Mutating a minibinder against an ATP-dependent zinc protease

The chemical problem at this site is to cover an uneven surface of helix, strand and loop, where greasy side chains lie among polar and charged ones. Any polar group that a binder buries there gives up its water and needs a new partner. The target was an ATP-dependent zinc protease from a Candidatus Woesearchaeota archaeon, possibly a single domain of it. All structures and binding outcomes here were computed, and none was measured.

Target sequence: MKRPTIGLSEKVKIQGREVAAKVDTGASRCSIDLNLAAVLHLGPIIGIRDYRNAHGTTTRPVIRAKLEVGGKRFNAIFNVVDRKRLKYKVLIGESIIRRGKFIIDPIRK

Starting binder: LEELLEKLKKAFAKLKAAETKEEKRRAHGDLLYLVYAFLQELRKLAKKSGGSKDEAEKWFRKIMKLLAKAFDDDDDDDDD

Predicted structure:
């Protein structure tokens, strides 16, 4: 049984386009930057999800896109959110980490 | 908000009318931008109402109905 290893960040492919992504065990679902999703013409929109926190509810569109990370391919679900001011335009969440059975190595580059 | 809803209806119509893969891709991208813009306006509406969600919930439900129709007409081969 072979479990692939990924780091705290990885180069991934979204619909064939290579981008840098942050691997975030604290997030349940993946996220993608609005501008990147629009430029790649990602869709269809499969839903709208509410996200609740201590300060209220935010609502984000949800899309499905082909994701390649750690040598594995997924039809992954992404929350669309404005990440224009952040270094990583894509966030890989716990669902994909579990589905890929990845080992996370925090010192991997 | 009513102007954004009208634009959303036009974007849904363009998606349903799209025949080529390129036309569908473009329509999905355009729709995504409009949906995101609409959600930003809903957040502003909820904030302006002092945390009241009644008006924002009404608009949210309208968008959900439009999206449900689009999903019903979109017969994808889903491997999930």
């Amino acid at each position: 049984m072979k479990r692939p290893t990924i780091g705290l960040s990885e180069k991934v492919k979204i619909q064939g386009r290579e981008v840098a992504a942050k691997v975030d065990t604290g997030a349940s679902r993946c996220s993608i930057d609005l501008n990147l999703a629009a430029v790649l013409h990602l869709g269809p929109i499969i839903g709208i999800r509410d996200y609740r926190n201590a300060h209220g509810t935010t609502t984000r569109p949800v899309i499905r896109a082909k994701l390649e990370v750690g040598g594995k391919r997924f039809n992954a679900i992404f929350n669309v959110v404005d990440r224009k001011r952040l270094k990583y335009k894509v966030l890989i969440g716990e669902s994909i980490i579990r589905r890929g059975k990845f080992i996370i190595d925090p010192i991997r580059k | 908000l009513e102007e954004l809803l009208e634009k959303l209806k036009k974007a849904f119509a363009k998606l349903k009318a799209a025949e080529t893969k390129e036309e569908k891709r473009r329509a999905h991208g355009d729709l995504l931008y409009l949906v995101y813009a609409f959600l930003q306006e809903l957040r502003k509406l909820a904030k302006k109402s002092g945390g009241s969600k009644d008006e924002a919930e009404k608009w949210f439900r309208k968008i959900m109905k439009l999206l449900a129709k689009a999903f019903d007409d979109d017969d994808d081969d889903d491997d999930d």

Every mutation was made in the binder, on the best design so far, called the reference. The first reference was the 80-residue starting binder, which the model could not place on the target with confidence.

1. Under H28F+Y36M+K53T, predicted binding was worse. Neither this design nor the starting binder had a reliable placement, so there were no contacts to explain the difference. The reference stayed.

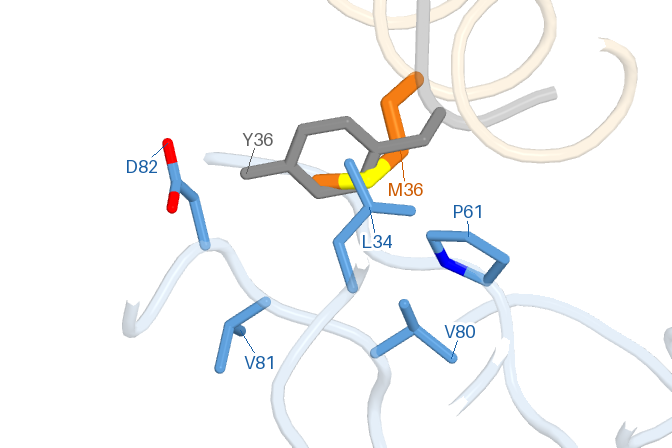
Y36M is shown near target L34, P61 and D82, with the old side chain gray, the new one orange and target residues blue. In every panel, a dashed line is a polar contact in that particular model; the discussion ignores those that don't recur across predictions.

2. Making F71Q sent predicted binding up. The binder now took a definite position, with Q71 of its third helix resting against target P44. An amide tolerates water better than a phenyl ring and may have suited a partly exposed spot, although that contact hardly explained the whole change. This became the reference.

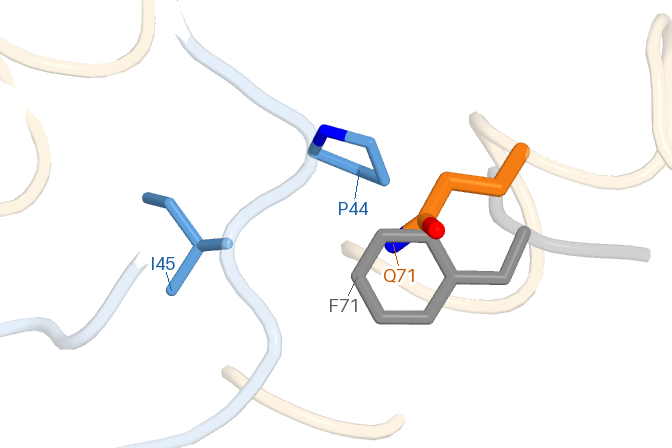
F71Q is shown with target P44 and I45, the old binder superimposed on the new pose.

3. For the R25S+K53R variant, computed affinity stayed about level. In the second helix, serine kept the arginine's packing and backbone hydrogen bond with target H41, so the long side chain seemed dispensable. Position 53 made no lasting contact either way. Neither mutation was kept.

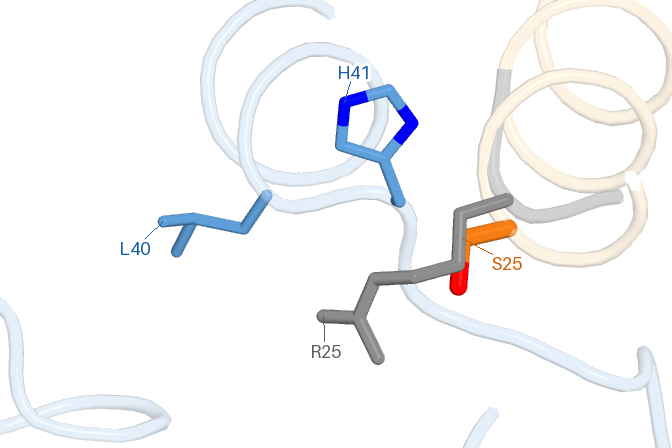
R25S is shown beside target L40 and H41.

4. When R25G+H28L+V35I was introduced, the predicted verdict was severe impairment. The binder lost its defined placement. In the reference, R25 had met target H41, H28 had lain on target P44 and V35 on target I45. Glycine may have loosened the helix or isoleucine crowded the interface, but the causes could not be separated.

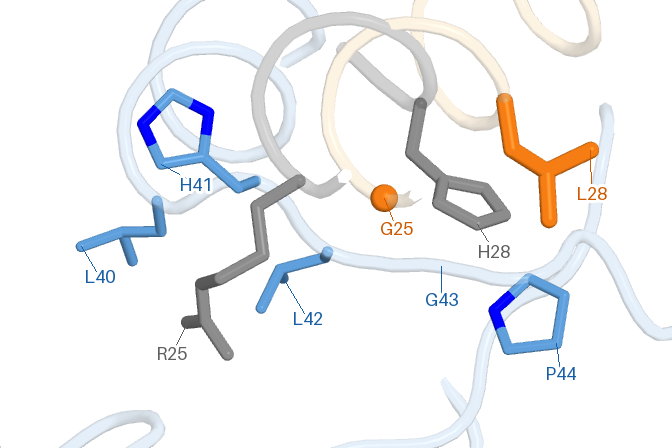
H28L and R25G are shown along target L40 to P44, the variant overlaid on the earlier pose.

5. With F60G, modelled binding came out about equal to the reference. The phenylalanine, on the third helix, had covered target I48 and T59, whereas glycine only grazed I48. The ring apparently contributed little on balance. The reference kept F60.

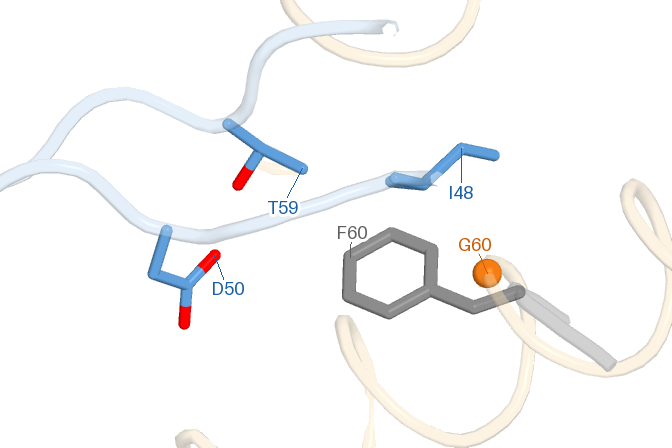
F60G is shown with target I48, D50 and T59.

6. For predicted binding, Q71M was detrimental. Glutamine had touched target P44, and with methionine the placement became uncertain again. Since phenylalanine had done likewise, the position seemed to prefer a polar side chain, and Q71 stayed.

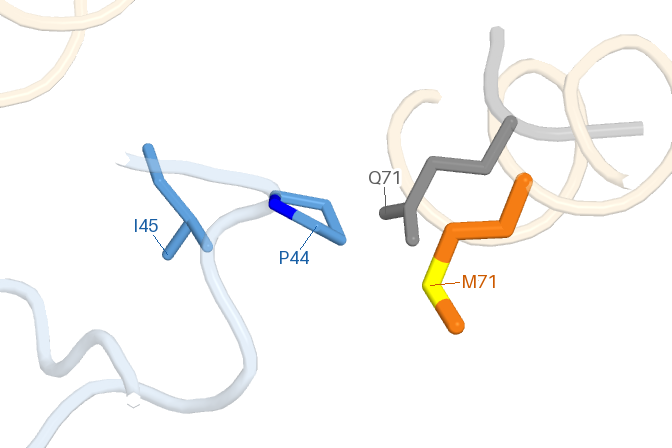
Q71M is shown near target P44 and I45, the variant overlaid on the earlier pose.

7. Under Y33R, predicted binding was essentially unaffected. The tyrosine had leaned on L34 and A38 of the target's helix and hydrogen-bonded to its N35. Arginine, with its long stem and polar tip, lost only the L34 contact. The reference was unchanged.

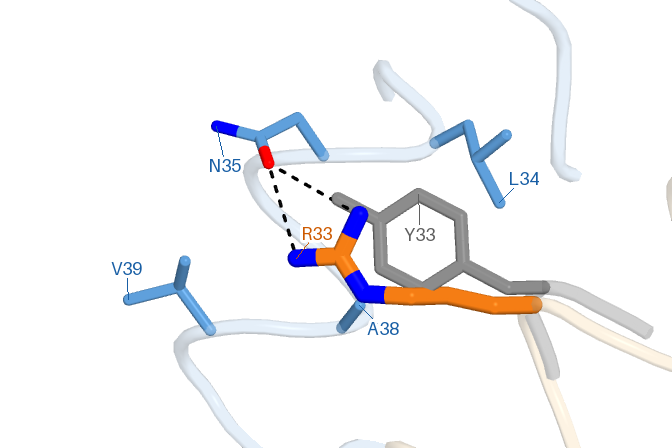
Y33R is shown against target L34, N35 and A38.

8. Making L32I+V35A+Y36A sent predicted binding sharply down, leaving no trustworthy placement. These residues formed a hydrophobic face on the second helix. L32 had sat among target L34, A37, I45, P61 and V80, with V35 on target I45, while Y36 had reached across target L34, P61, V81 and D82. Reshaping one and shortening the others probably hollowed out the interface, though the blame could not be divided.

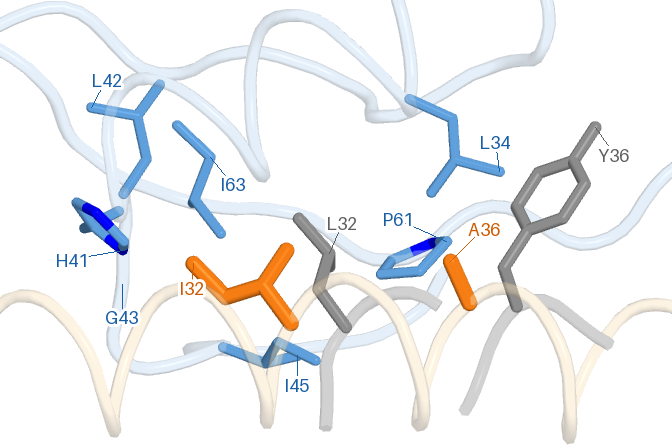
L32I and Y36A are shown with target residues including L34, I45 and P61.

9. For the Y33R+M64R+L67I variant, computed affinity rose. R33 again engaged target N35 and A38. R64 kept the methionine's contact with target I48 but not G47, and I67 took the leucine's place on target I45. Binder Q40 lost a hydrogen bond to the target T59 backbone, and Q71 left target P44. These contacts did not explain the gain. As Y33R alone had been neutral, the third-helix mutations or the combination probably mattered. All three entered the reference.

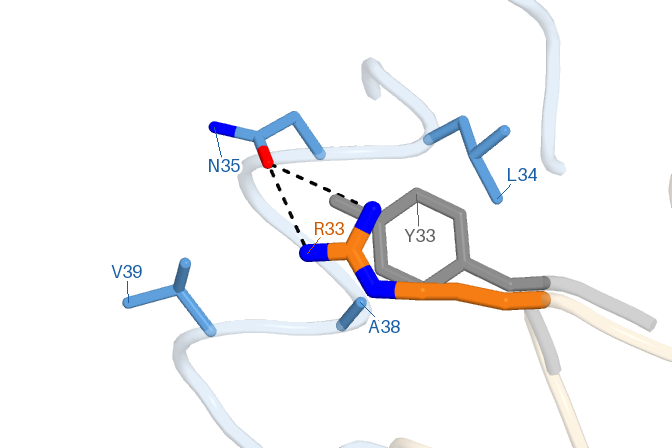
Y33R is shown with target L34, N35, A38 and V39.

10. When Y36I was introduced, the predicted verdict was impairment. Isoleucine still touched target L34 and P61 and picked up V80, but it lost V81, D82 and the hydrogen bond to the D82 backbone. Binder L32 also slipped off target P61 and V80, and R25 lost its backbone bond to target H41. Tyrosine's reach and hydroxyl both seemed useful, and it was retained.

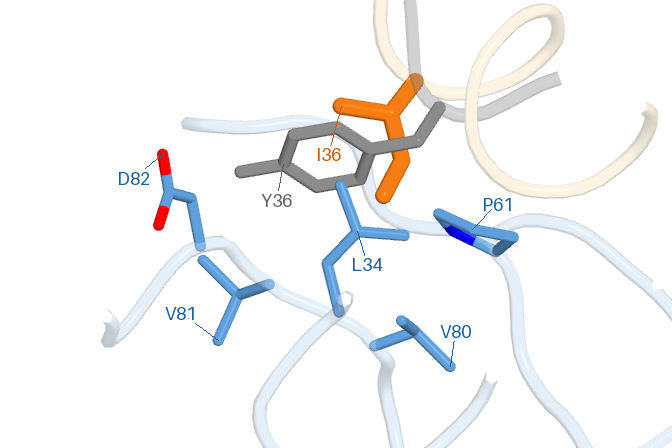
Y36I is shown among target L34, P61, V80, V81 and D82.

11. With L39M, modelled binding came out weaker than for the reference. The leucine, on the second helix, had fitted against target I48, T59, R60 and P61. Methionine kept only I48 and T59, while binder I63 and I67 replaced R64 on target I48. Leucine's branched shape probably filled this spot better than a flexible chain, and it stayed.

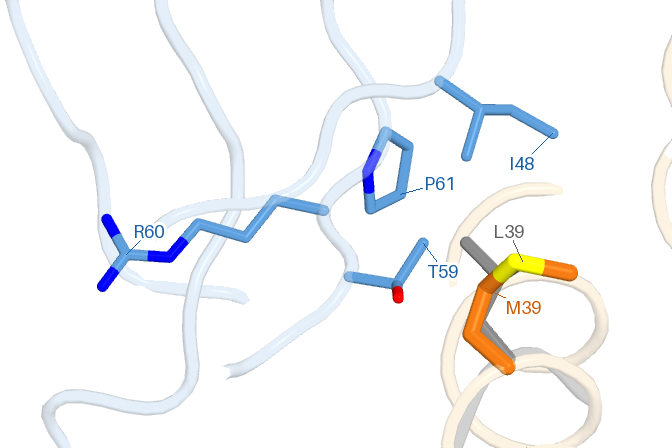
L39M is shown against target I48, T59, R60 and P61.

12. For predicted binding, H28L+G29S was beneficial. Leucine lay on target G43 and P44, as histidine had. G29 had scarcely reached the target, whereas serine packed on target A38 and hydrogen-bonded to its backbone and to target H41. Binder R25 also gained a hydrogen bond to H41, and L32 a contact with target L34. The new hydroxyl was a plausible cause, but was not tested alone. Both mutations joined the reference.

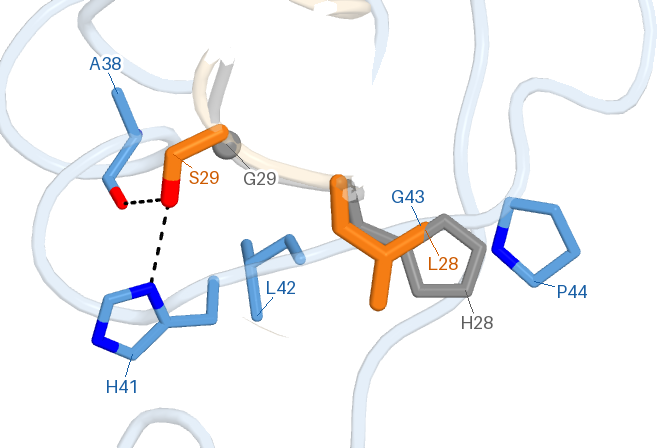
H28L and G29S are shown with target A38, H41, G43 and P44.

13. Under R43D+F60K+D79A, predicted binding was better. R43 had formed a salt bridge with target D50 and contacted target T57 and T59. The aspartate instead packed on target T58 and hydrogen-bonded to the T59 backbone. K60 took over the salt bridge, hydrogen-bonded to target T59 and packed on it and I48, where phenylalanine had by then touched only T59. A79 was off the interface. Binder I63 and I67 gained packing on the target strand, although E57 came near the like charge of target D50. Moving the positive charge probably helped, but no mutation was isolated. All three were carried forward.

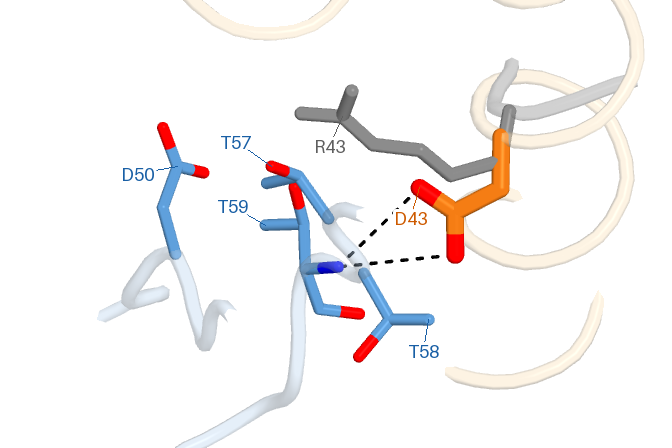
R43D is shown with target D50, T57, T58 and T59.

14. Making L39T+G50K sent predicted binding down. Threonine hydrogen-bonded to the target T59 backbone but gave up the leucine's contacts with target I48 and R60. Position 50, in a binder loop, stayed clear of the target. Binder L32 lost target P61, Y36 lost its packing on target D82, and Q71 lost a bond it had acquired to the target I46 backbone. The new polar contact apparently did not repay these losses, and the reference stood.

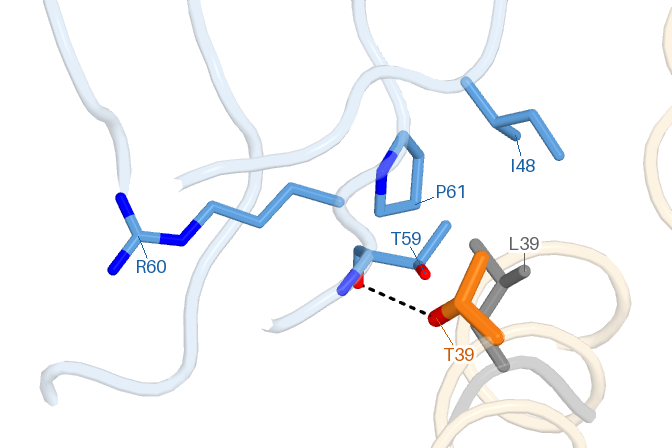
L39T is shown with target I48, T59, R60 and P61.

15. For the R26E+L39T variant, computed affinity fell steeply. T39 again bonded to the target T59 backbone and missed target I48, and L32 and Y36 shifted much as before. Position 26 had no stable contact, so the contacts did not explain the larger drop. The charge reversal may have acted indirectly.

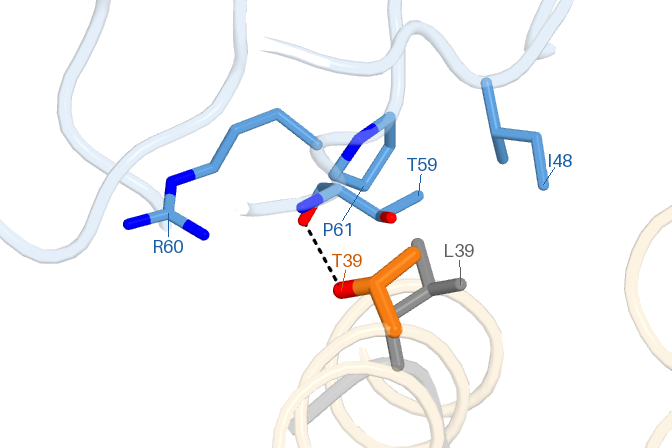
L39T is shown beside target I48 and T59 to P61.

16. When L39S+D74F was introduced, the predicted verdict was severe impairment. Serine bonded to the target T59 backbone but lost target I48, R60 and P61, and binder L32 again left P61. F74 packed on target P44, which aspartate had only brushed. That peripheral gain seemed unable to offset the missing leucine.

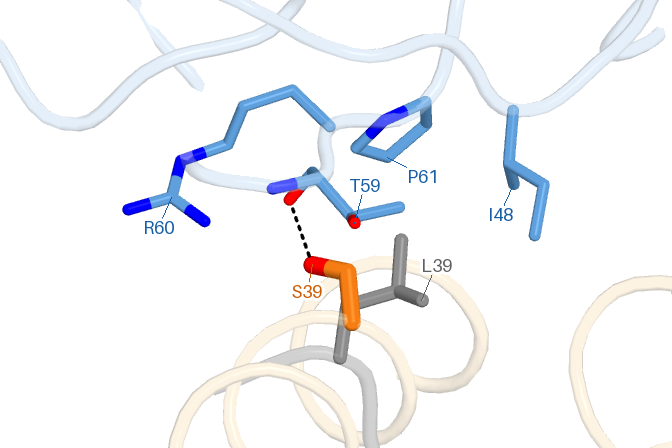
L39S is shown against target I48, T59, R60 and P61.

17. With K7E+R26E+L39T, modelled binding came out far weaker than for the reference. Neither glutamate engaged the target. T39 touched target T59, R60 and P61, but missed I48 and made no hydrogen bond. The shorter side chain was again a likely cause, although the added negative charge could have contributed. The reference was unchanged.

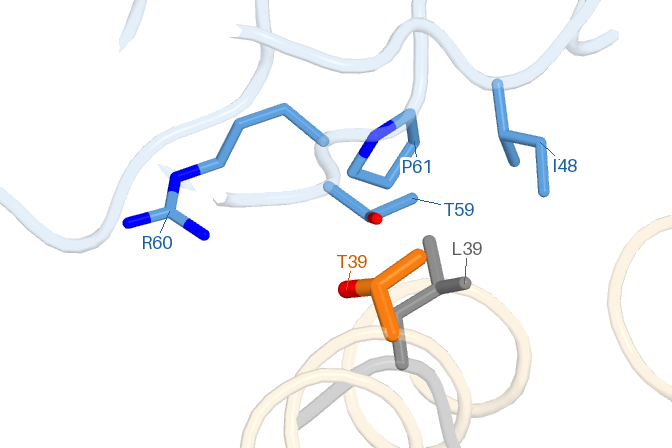
L39T is shown near target I48, T59, R60 and P61.

18. For predicted binding, L28Q was neutral. Glutamine traded the leucine's packing on target H41 and P44 for packing and a backbone hydrogen bond at target L42, while keeping G43. Binder Q71 lost its bond to target I46. This loop seemed to accept either chemistry, and L28 remained.

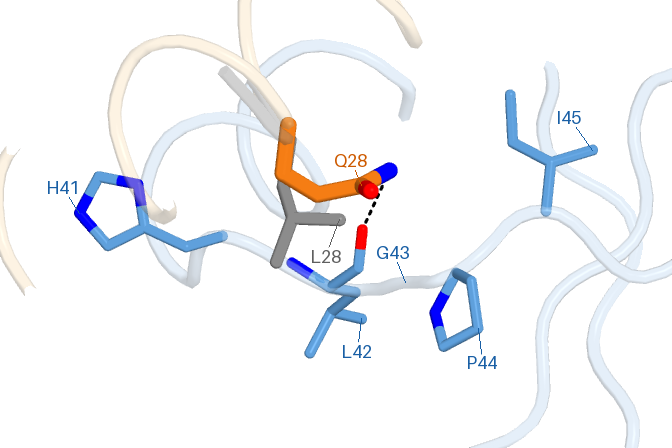
L28Q is shown along target H41 to I45.

19. Under V35A, predicted binding was far worse. Valine had bridged target I45 and P61, and alanine reached only I45. Binder L32 also came off target P61, and Y36 lost its packing on target D82. The valine's methyl groups probably both filled space and held its neighbours in position.

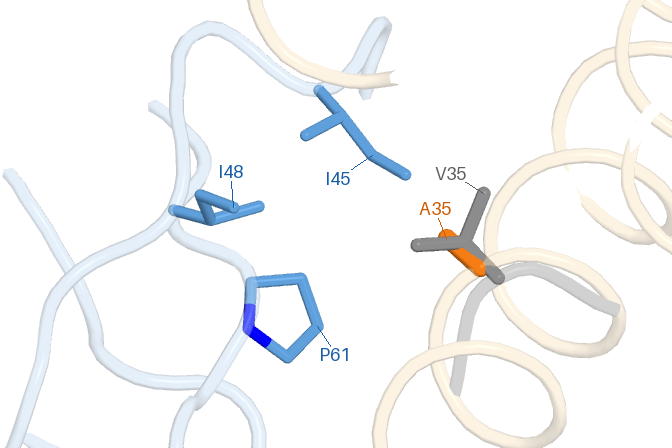
V35A is shown with target I45, I48 and P61.

Design 13 was the best overall, with a confidently modelled interface and far better predicted binding than the start. It carried H28L+G29S+Y33R+R43D+F60K+M64R+L67I+F71Q+D79A.

Final binder: LEELLEKLKKAFAKLKAAETKEEKRRALSDLLRLVYAFLQELDKLAKKSGGSKDEAEKWKRKIRKLIAKAQDDDDDDDAD

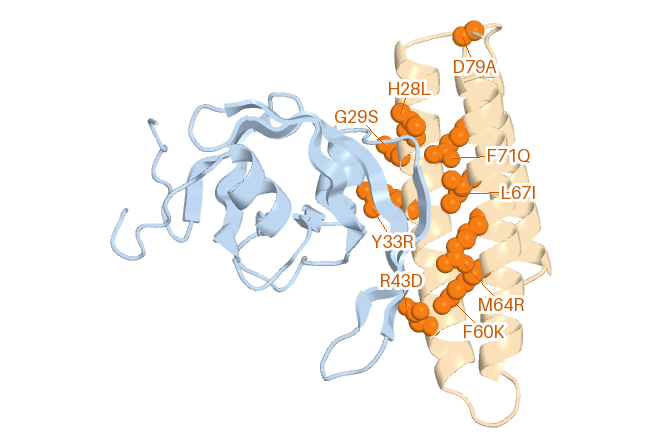
The final complex is shown with the target pale blue, the binder pale orange and the side chains that differ from the start as orange spheres.

The predictions favored a closely fitted hydrophobic face on the binder's second helix, made of L32, V35, Y36 and L39, over target L34, I45, I48 and P61. Single mutations supported valine at 35, tyrosine at 36 with its bond to the target D82 backbone, and branched leucine at 39. The case for L32 rested mainly on its contacts. On the third helix, I63, R64 and I67 covered target I45 to I48, and position 71 favored polar glutamine over phenylalanine or methionine.

Around that core, the best design offered polar partners: S29 for target A38 and H41, D43 for the target T59 backbone, and K60 for target D50, though each arrived alongside other mutations. Binder positions 25, 28 and 33 were more forgiving. Above all, the predictions argued against shrinking the core side chains or trading their packing for a hydrogen bond.